Substitutions in a minibinder against a GatB/YqeY domain-containing protein

The target is a bacterial GatB/YqeY domain-containing protein.

Target sequence: MIFDDLKKANIEAMKAHDQNARGVYSVLINKCMLKSVELKTQNASLTDGDTLVLINKTIKELDEEYETYKKAGREEQASVIAYQKGLLEKYLPKLMSEEEIESEITKLDDKSLKNVMIHFKTNFQGKCDMKLVSQVAKKFN

Starting binder sequence: MDLLEQYARLYRRLAKSGDAAKLPALARRRFRRLRRRHIRDGGEFTAEHREFEDAMLANVRHIVRRAKARRLARRLRRRRRRRRR

Predicted starting complex, target first:
């Protein structure tokens, strides 16, 4: 389970004296434990899907902090945030590359932007960056 | 209500509080109070309870950092308005 992997990673960060890694892993561990309590009242258990939602939410929070520090010229703090984000991204499913997106569009009979966007939203939801899909699709129009 | 549910409710209330600077001390005091009452009332204090408490307390520093970043963001918006006026 991803939650167990996060706990193991936090222990390894502790052994390595990596306070920045421990900082972000403890956030995810906290969020997962809170979710587990909520799910228990519904006779349910934490899943990897639940953990991935929480990871994505935390990454979004880190992106907001990163932009603030960049705008303020606080490069050292921004670098710490980027490091923490990178640690969490390792748990995410791999997104389709530009080449993989191009390959899928090539298979379609109707390569219009509208059809491509619908195709990817319908068949590849959560597996692709829709901004990148749009950029690649424009090559075929 | 079991202790984990009480911890979760307390954490959510603390996370919404407006004074991030005092939050670490407040959180330690409030979680300790719940733990001691639970034990006094005959409840068992398990490894799961300790892990939960430790995770909540460790995350309080993240709350403080996020509050500082939000305050900085507001300050940057005010600076941009002053320069344009």
């Amino acid at each position: 389970m991803i939650f167990d992997d996060l706990k193991k990673a936090n222990i390894e960060a502790m052994k390595a004296h990596d306070q920045n890694a421990r900082g972000v892993y403890s956030v995810l561990i906290n969020k997962c434990m809170l979710k587990s309590v909520e799910l228990k009242t519904q006779n349910a258990s934490l899943t990897d899907g639940d953990t991935l939602v929480l990871i994505n939410k935390t990454i979004k929070e880190l992106d907001e902090e990163y932009e603030t520090y960049k705008k303020a010229g606080r490069e050292e703090q921004a670098s710490v945030i980027a490091y923490q984000k990178g640690l969490l991204e390792k748990y995410l499913p791999k997104l389709m590359s530009e080449e993989e997106i191009e390959s899928e569009i090539t298979k379609l009979d109707d390569k219009s932007l509208k059809n491509v966007m619908i195709h990817f939203k319908t068949n590849f939801q959560g597996k692709c960056d829709m901004k990148l899909v749009s950029q690649v699709a424009k090559k075929f129009n | 209500m079991d202790l984990l549910e009480q911890y979760a409710r307390l954490y959510r209330r603390l996370a919404k509080s407006g004074d991030a600077a005092k939050l670490p001390a407040l959180a330690r005091r409030r979680f300790r109070r719940l733990r001691r009452r639970h034990i006094r009332d005959g409840g068992e204090f398990t490894a799961e309870h300790r892990e939960f408490e430790d995770a909540m307390l460790a995350n309080v520093r993240h709350i403080v950092r996020r509050a500082k970043a939000r305050r900085l963001a507001r300050r940057l918006r005010r600076r941009r308005r002053r320069r344009r006026r």

All structures and binding effects described here are computed predictions, and none is an experimental measurement.

1. Ser17Asn changes a binder loop residue that has no steady contact with the target. The variant is predicted to be on par with the starting design, which remains the best design so far. Asn17 makes no steady contact either, so exchanging one small polar side chain for another here probably goes unnoticed at the interface.

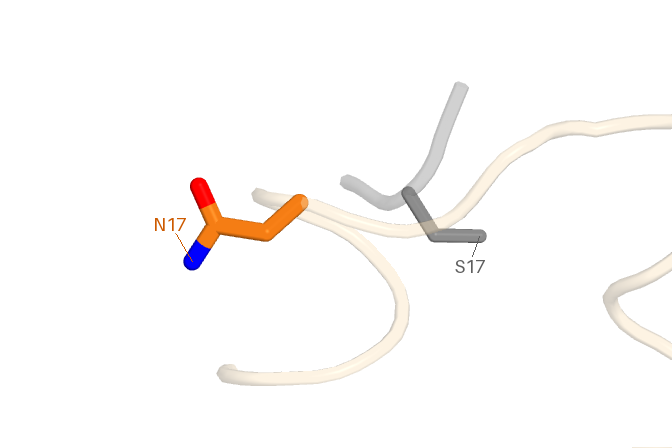
Ser17Asn, with the old binder laid onto the new pose and the old side chain in gray and the new in orange; target residues, blue in the close-ups, are too distant to be drawn here. The close-ups each come from a single predicted structure, whose polar contacts are dashed; a bond that most other predictions lack is treated as absent in the text.

2. Arg65Ile replaces an arginine in the binder's third helix that forms a salt bridge with target Glu65 and a hydrogen bond to target Gln84. The variant's predicted affinity is about the same as that of the best design so far, and Arg65 stays. Ile65 can form neither bond and only grazes target Tyr69, while binder Ala55 picks up target Met33. The arginine's polar contacts appear dispensable, perhaps because water competes well for such partners.

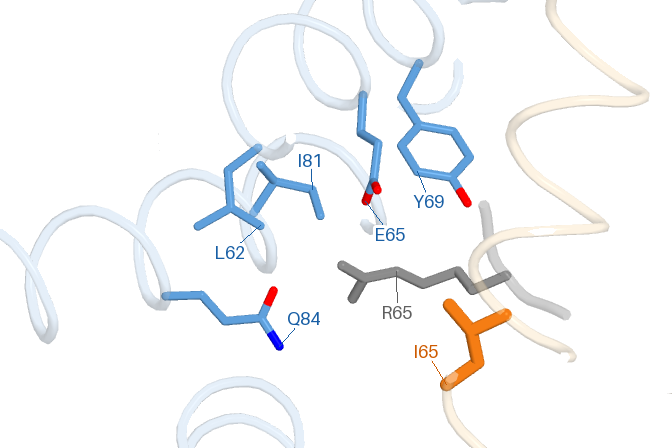
Arg65Ile, shown with target Leu62, Glu65, Tyr69, Ile81 and Gln84.

3. Leu76Ile alters a residue farther along the third helix that rests against target Lys71 and Ala72. With this substitution, the modelled affinity holds steady, and Leu76 is retained. Ile76 touches the same residues, although binder Met56 loses contact with target Leu34. Either aliphatic isomer seems able to cover this patch.

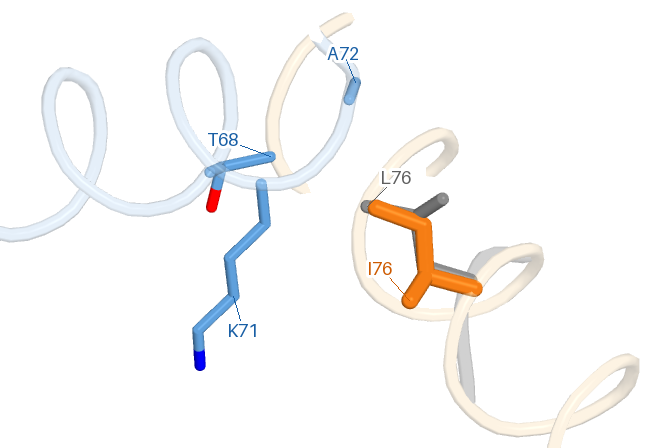
Leu76Ile, shown with target Thr68, Lys71 and Ala72.

4. Leu72Phe replaces a third-helix leucine that packs against target Thr68, Tyr69, Ala72 and Arg74. The variant is predicted to bind worse than the best design so far and is set aside. Phe72 keeps Ala72 and Arg74 but loses Thr68 and Tyr69. A large, rigid ring may fit poorly where the target's helix gives way to a loop.

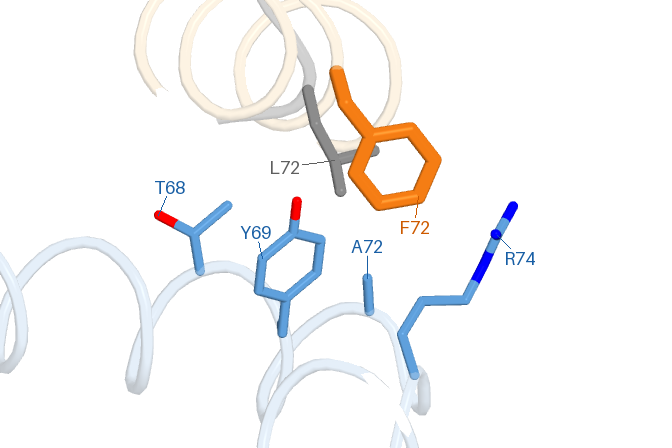
Leu72Phe, shown with target Thr68, Tyr69, Ala72 and Arg74.

5. Ala73Glu changes the next binder residue, which only brushes target Thr68. The mutant is expected to bind about as well as the best design so far, so Ala73 stays. The longer Glu73 does pack against Thr68, but it finds no salt bridge, and a little extra contact at the margin seems to count for little.

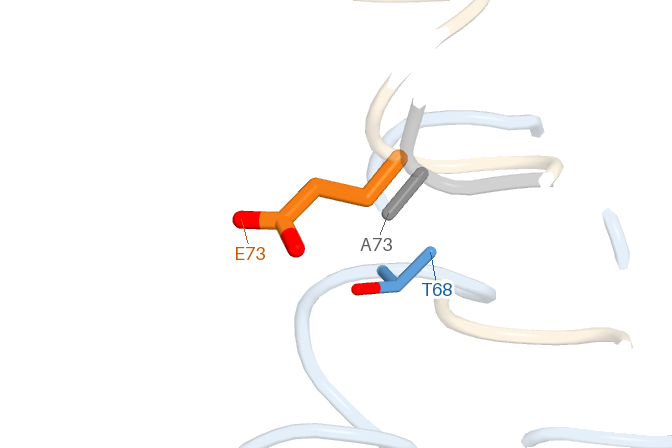
Ala73Glu, shown with target Thr68.

6. Ala55Tyr replaces a small third-helix residue that lies against target Ile29 and Asn30. The variant is predicted to perform better against the target and becomes the best design so far. Tyr55 packs on target Ser26, Ile29 and Met33 and hydrogen-bonds to target Asn10. One turn away, binder Asn59 gains hydrogen bonds to Ser26 and to the backbone of target Ser26 and Val27, while binder Arg66 loses its salt bridge with target Glu61. The ring probably fills space that alanine leaves empty, with its hydroxyl matching a polar partner at the edge.

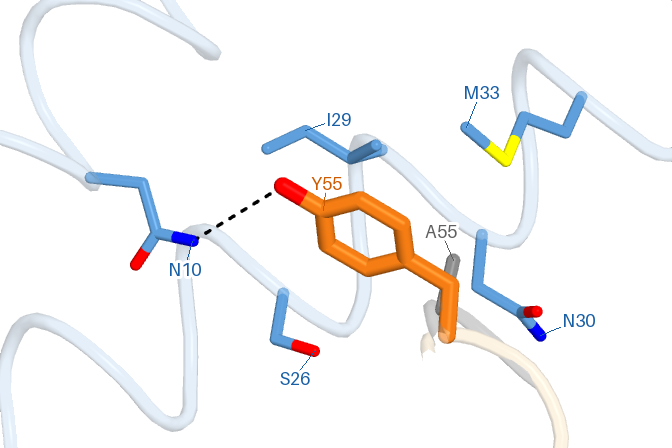
Ala55Tyr, shown with target Asn10, Ser26, Ile29, Asn30 and Met33.

7. Asn59Gln, made with Tyr55 in place, lengthens the binder residue that hydrogen-bonds to target Ser26 and the Ser26 and Val27 backbone, and packs on target Val27 and Asn30. The result is predicted to be a far poorer binder than the best design so far, and Asn59 is kept. Gln59 loses all those hydrogen bonds and touches only Asn30, which binder Tyr55 now also contacts. The amide group is unchanged, so reach is the likely problem: an extra methylene carries it out of register with a backbone that cannot easily adjust.

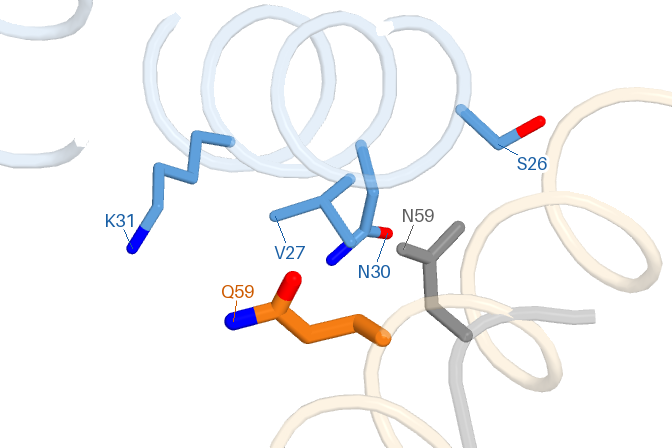
Asn59Gln, shown with target Ser26, Val27, Asn30 and Lys31.

8. Phe52Ile replaces a third-helix aromatic residue that packs on target Met33 and Val37. The variant's computed affinity is lower than that of the best design so far, and it is not carried forward. Ile52 touches only Met33. Binder Glu51 loses its salt bridge with target Lys7, and binder Met56 leaves target Asn30 and Leu34, although binder Arg66 regains its bridge with target Glu61. Isoleucine may unsettle the neighboring side chains on this part of the helix.

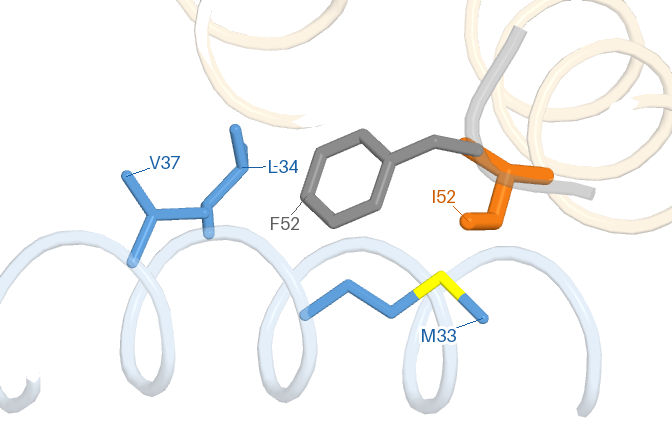
Phe52Ile, shown with target Met33, Leu34 and Val37.

9. His62Trp enlarges a third-helix residue that packs on target Val27. With the substitution introduced, predicted affinity is essentially unchanged, and His62 stays. Trp62 spreads across target Gly23, Val24, Val27, Leu62 and Gln84, and binder Ala69 settles against target Tyr69, but binder Asn59 loses its hydrogen bond to target Ser26. The broader packing and the disturbance to Asn59 may cancel out.

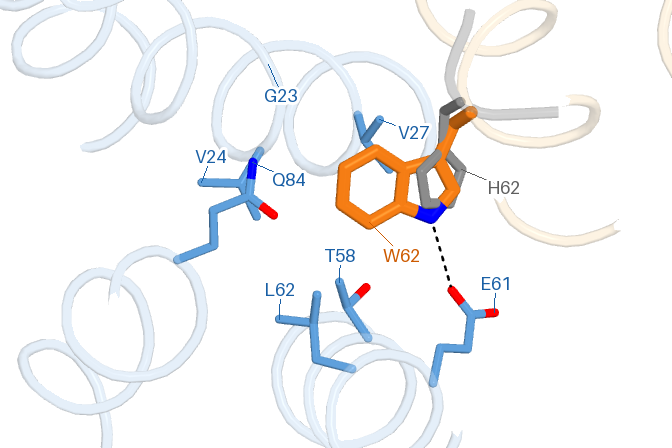
His62Trp, shown with nearby target residues including Gly23, Val24, Val27, Leu62 and Gln84.

10. Arg66Glu reverses the charge of a third-helix residue that forms salt bridges with target Glu64 and Glu65, packs on target Glu61 and hydrogen-bonds to its backbone. The variant is predicted to bind worse than the best design so far, so Arg66 remains. Glu66 loses these interactions and sits close to the negative charge of Glu61. This acidic stretch of the target likely attracts a cation and repels another carboxylate.

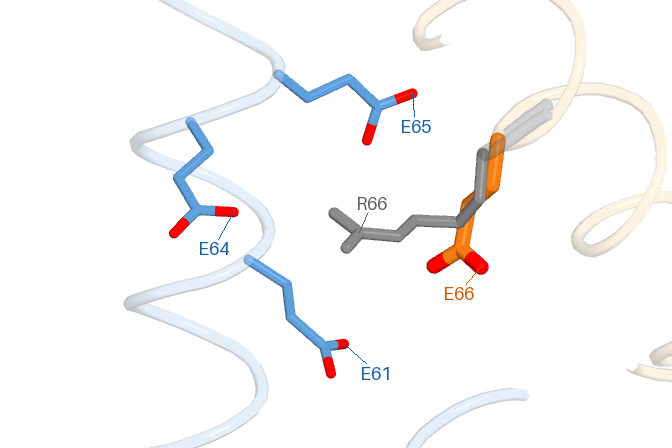
Arg66Glu, shown with target Glu61, Glu64 and Glu65.

11. Phe52Val returns to the binder phenylalanine that packs on target Met33 and Val37. This mutant is expected to bind much as the best design so far does, and Phe52 is kept. Like isoleucine, Val52 touches only Met33, so losing Val37 cannot alone explain the isoleucine result. Binder Met56 again leaves target Asn30, but its contact with target Leu34 and the bridge from binder Glu51 to target Lys7 survive. The smaller valine may disturb its neighbors less.

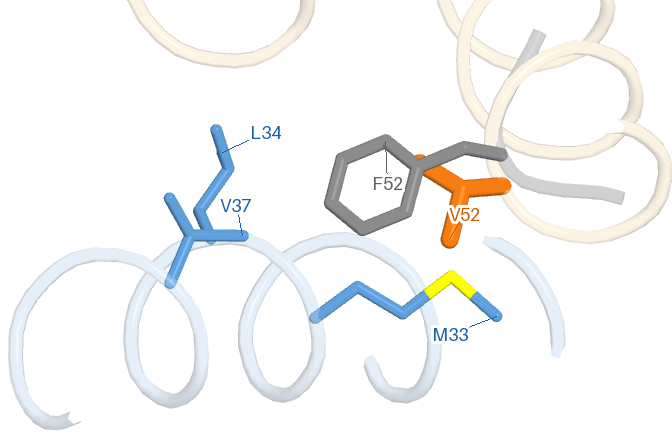
Phe52Val, shown with target Met33, Leu34 and Val37.

12. Ala58Gly removes a methyl group in the binder's third helix that makes only glancing contact with target Ser26. The variant is predicted to perform better against the target and takes over as the best design so far, carrying both Tyr55 and Gly58. Gly58 has no steady target contact, so the contacts do not explain the gain. Glycine usually destabilizes a helix, but here it might relieve slight crowding near Ser26, where binder Tyr55 and Asn59 also sit.

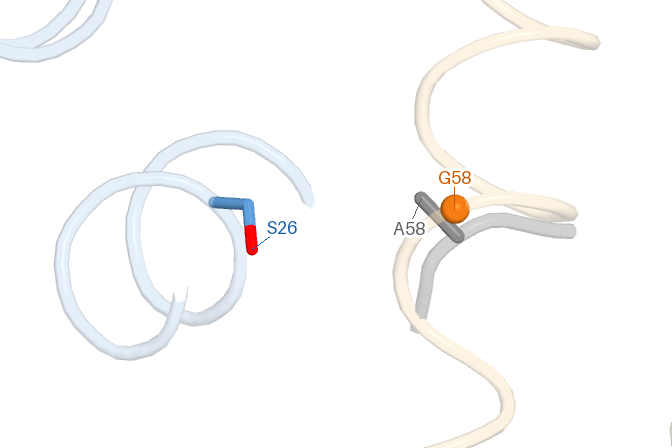
Ala58Gly, shown with target Ser26.

13. Leu72Ile revisits the binder leucine that packs on target Thr68, Tyr69, Ala72 and Arg74. The variant is modelled as on par with the best design so far, and Leu72 stays. Ile72 keeps only Thr68, while binder Tyr11 gains a hydrogen bond to target Asn30 and binder Asn59 packs on target Ser26. Since isoleucine sheds contacts without a net penalty, the phenylalanine result more plausibly reflects bulk or shape than lost packing alone.

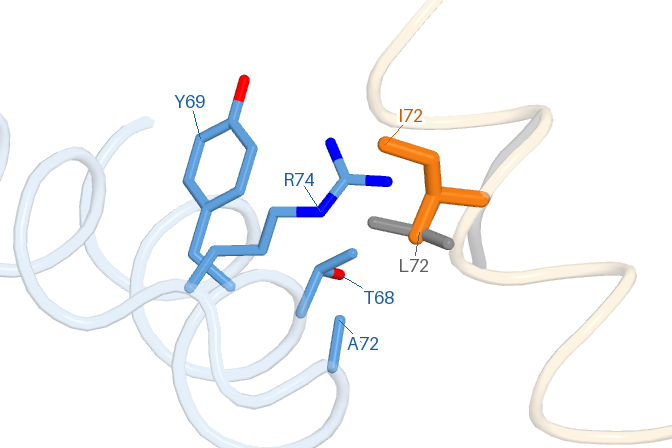
Leu72Ile, shown with target Thr68, Tyr69, Ala72 and Arg74.

14. Glu51Trp replaces a third-helix glutamate that forms a salt bridge with target Lys7 and packs on target Met33. The variant's predicted affinity is about equal to that of the best design so far, and Glu51 is retained. Trp51 lies against target Lys7, Ile29 and Met33. Packing by the indole ring may make up for the lost charge pair.

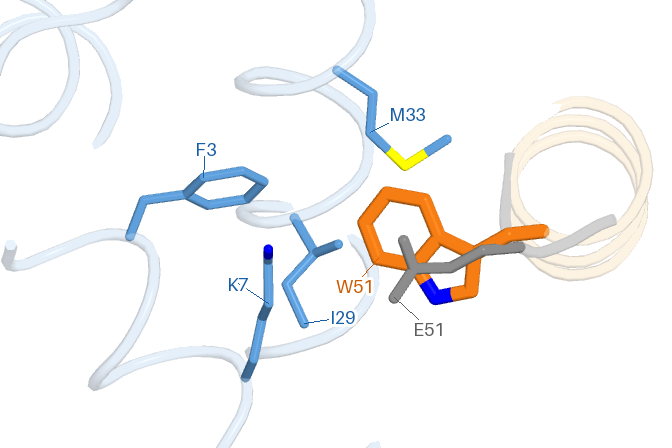
Glu51Trp, shown with target Phe3, Lys7, Ile29 and Met33.

15. Lys22Glu reverses a charge in the binder's second helix, at a residue with no steady target contact. With this change, the computed affinity holds steady, and Lys22 stays. Glu22 also makes no steady contact, and a hydrogen bond from binder Tyr11 to target Asn30 appears without evident benefit. Charge seems to matter little this far from the target.

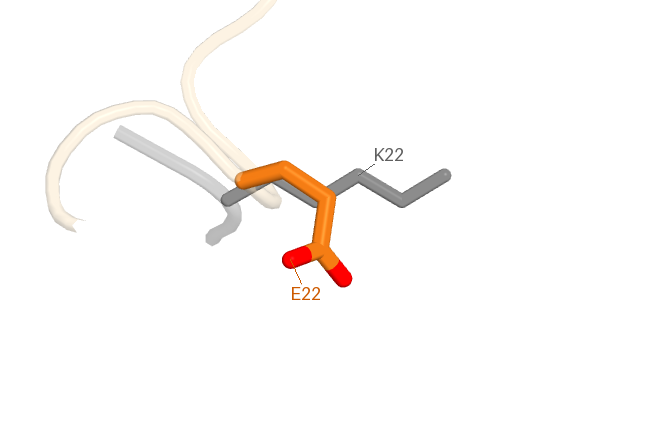
Lys22Glu, with no target residue close enough to be drawn.

16. Ala69Pro changes a third-helix residue that lightly touches target Glu65, Thr68 and Tyr69. The variant is predicted to bind far worse than the best design so far and is dropped. Pro69 packs on Glu65 and Tyr69, and binder His62 reaches target Gly23, but binder Tyr55 leaves target Ser26 and binder Arg65 loses its bonds to target Glu65 and Gln84. Arg65Ile gave up those bonds without a predicted cost, so the likelier cause is the backbone. Proline lacks the amide hydrogen a helix needs and may bend the one that carries most of the interface.

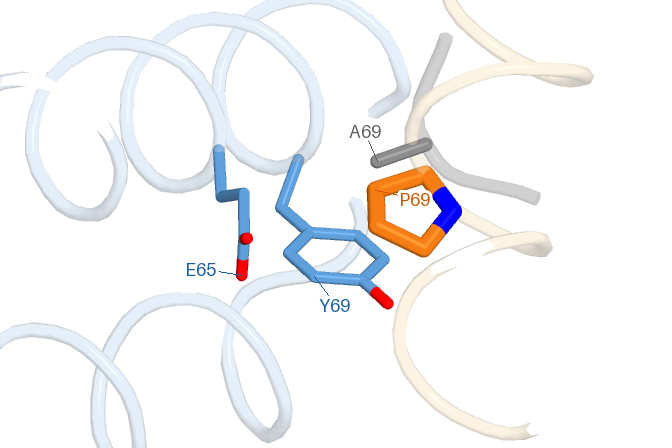
Ala69Pro, shown with target Glu65 and Tyr69.

17. Glu5Leu replaces a residue in the binder's first helix that packs on target Val37 and Thr41. The mutant is expected to bind far less tightly than the best design so far, so Glu5 is kept. Leu5 retains Val37 but loses Thr41. Elsewhere, binder Arg12 gains a salt bridge with target Glu38, and binder Arg66 and Ala69 pack on target Glu65. These changes do not account for so large a drop, though a polar side chain may suit this edge of the interface better.

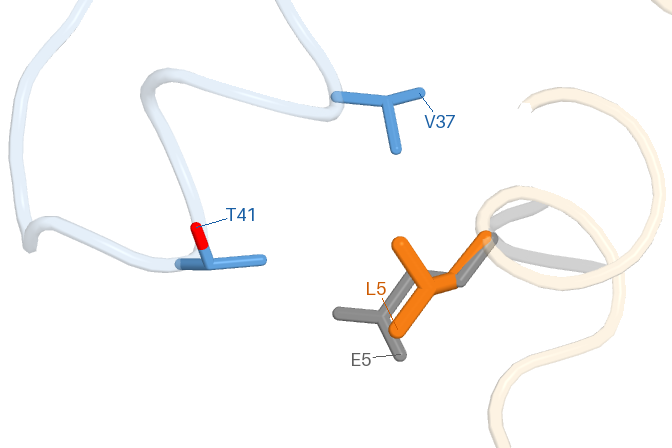
Glu5Leu, shown with target Val37 and Thr41.

18. Leu4Pro alters the adjacent first-helix residue, which just grazes target Val37. The variant is predicted to perform worse than the best design so far and is not adopted. Pro4 grazes Val37 in much the same way, so the contacts offer no explanation. Proline may perturb the start of the helix or remove packing that leucine provides within the binder.

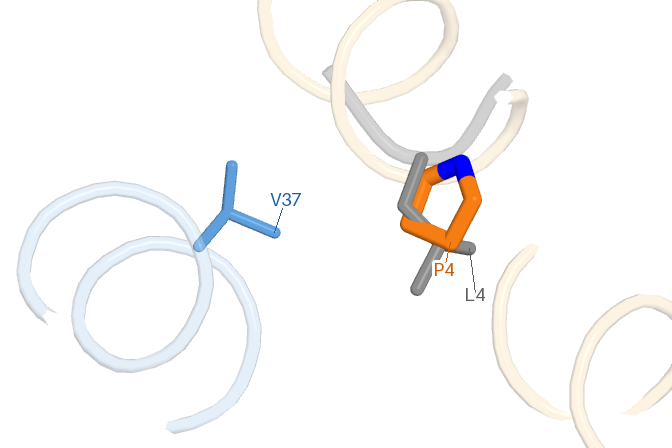
Leu4Pro, shown with target Val37.

The best design overall is variant 12, which carries Ala55Tyr and Ala58Gly. It is predicted to bind far better than the starting design, and its interface is modelled with confidence.

Final binder sequence: MDLLEQYARLYRRLAKSGDAAKLPALARRRFRRLRRRHIRDGGEFTAEHREFEDYMLGNVRHIVRRAKARRLARRLRRRRRRRRR

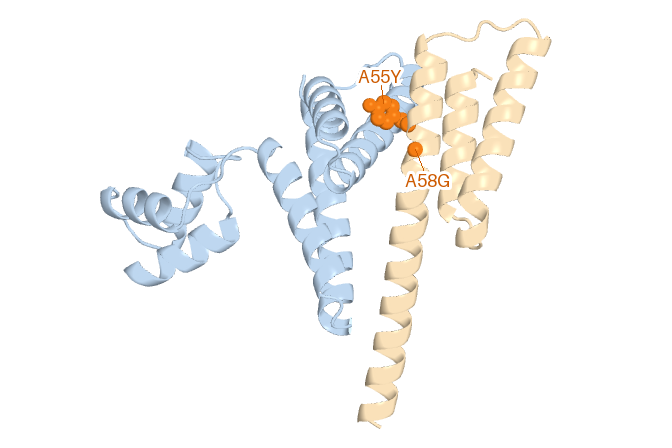
The final complex, with the target in pale blue, the binder in pale orange and the side chains that differ from the starting design as orange spheres.

The predictions favor a binder that lays an unbroken helix along the target surface from Ser26 to Val37 and on toward Glu61 through Arg74. At the center, they favor tyrosine at binder position 55, covering target Ser26, Ile29 and Met33 and hydrogen-bonding to Asn10. Position 59 suits asparagine, whose short amide reaches target Ser26 and the Val27 backbone, and position 58 does better with glycine than alanine. Binder Tyr11 and Met56, both untested, pack on target Asn30 and Leu34 alongside them.

Farther out, the predictions favor arginine at binder position 66, facing the target's glutamates, and glutamate at position 5, beside target Val37 and Thr41. Position 52 accepts phenylalanine or valine, and positions 72 and 76 accept leucine or isoleucine. Positions 51, 62, 65 and 73 tolerate quite different side chains, but extra contacts there bring no predicted gain.

The substitutions most strongly disfavored in the binder are glutamine at 59, proline at 69 and leucine at 5. The predictions also argue against glutamate at 66, phenylalanine at 72, isoleucine at 52 and proline at 4.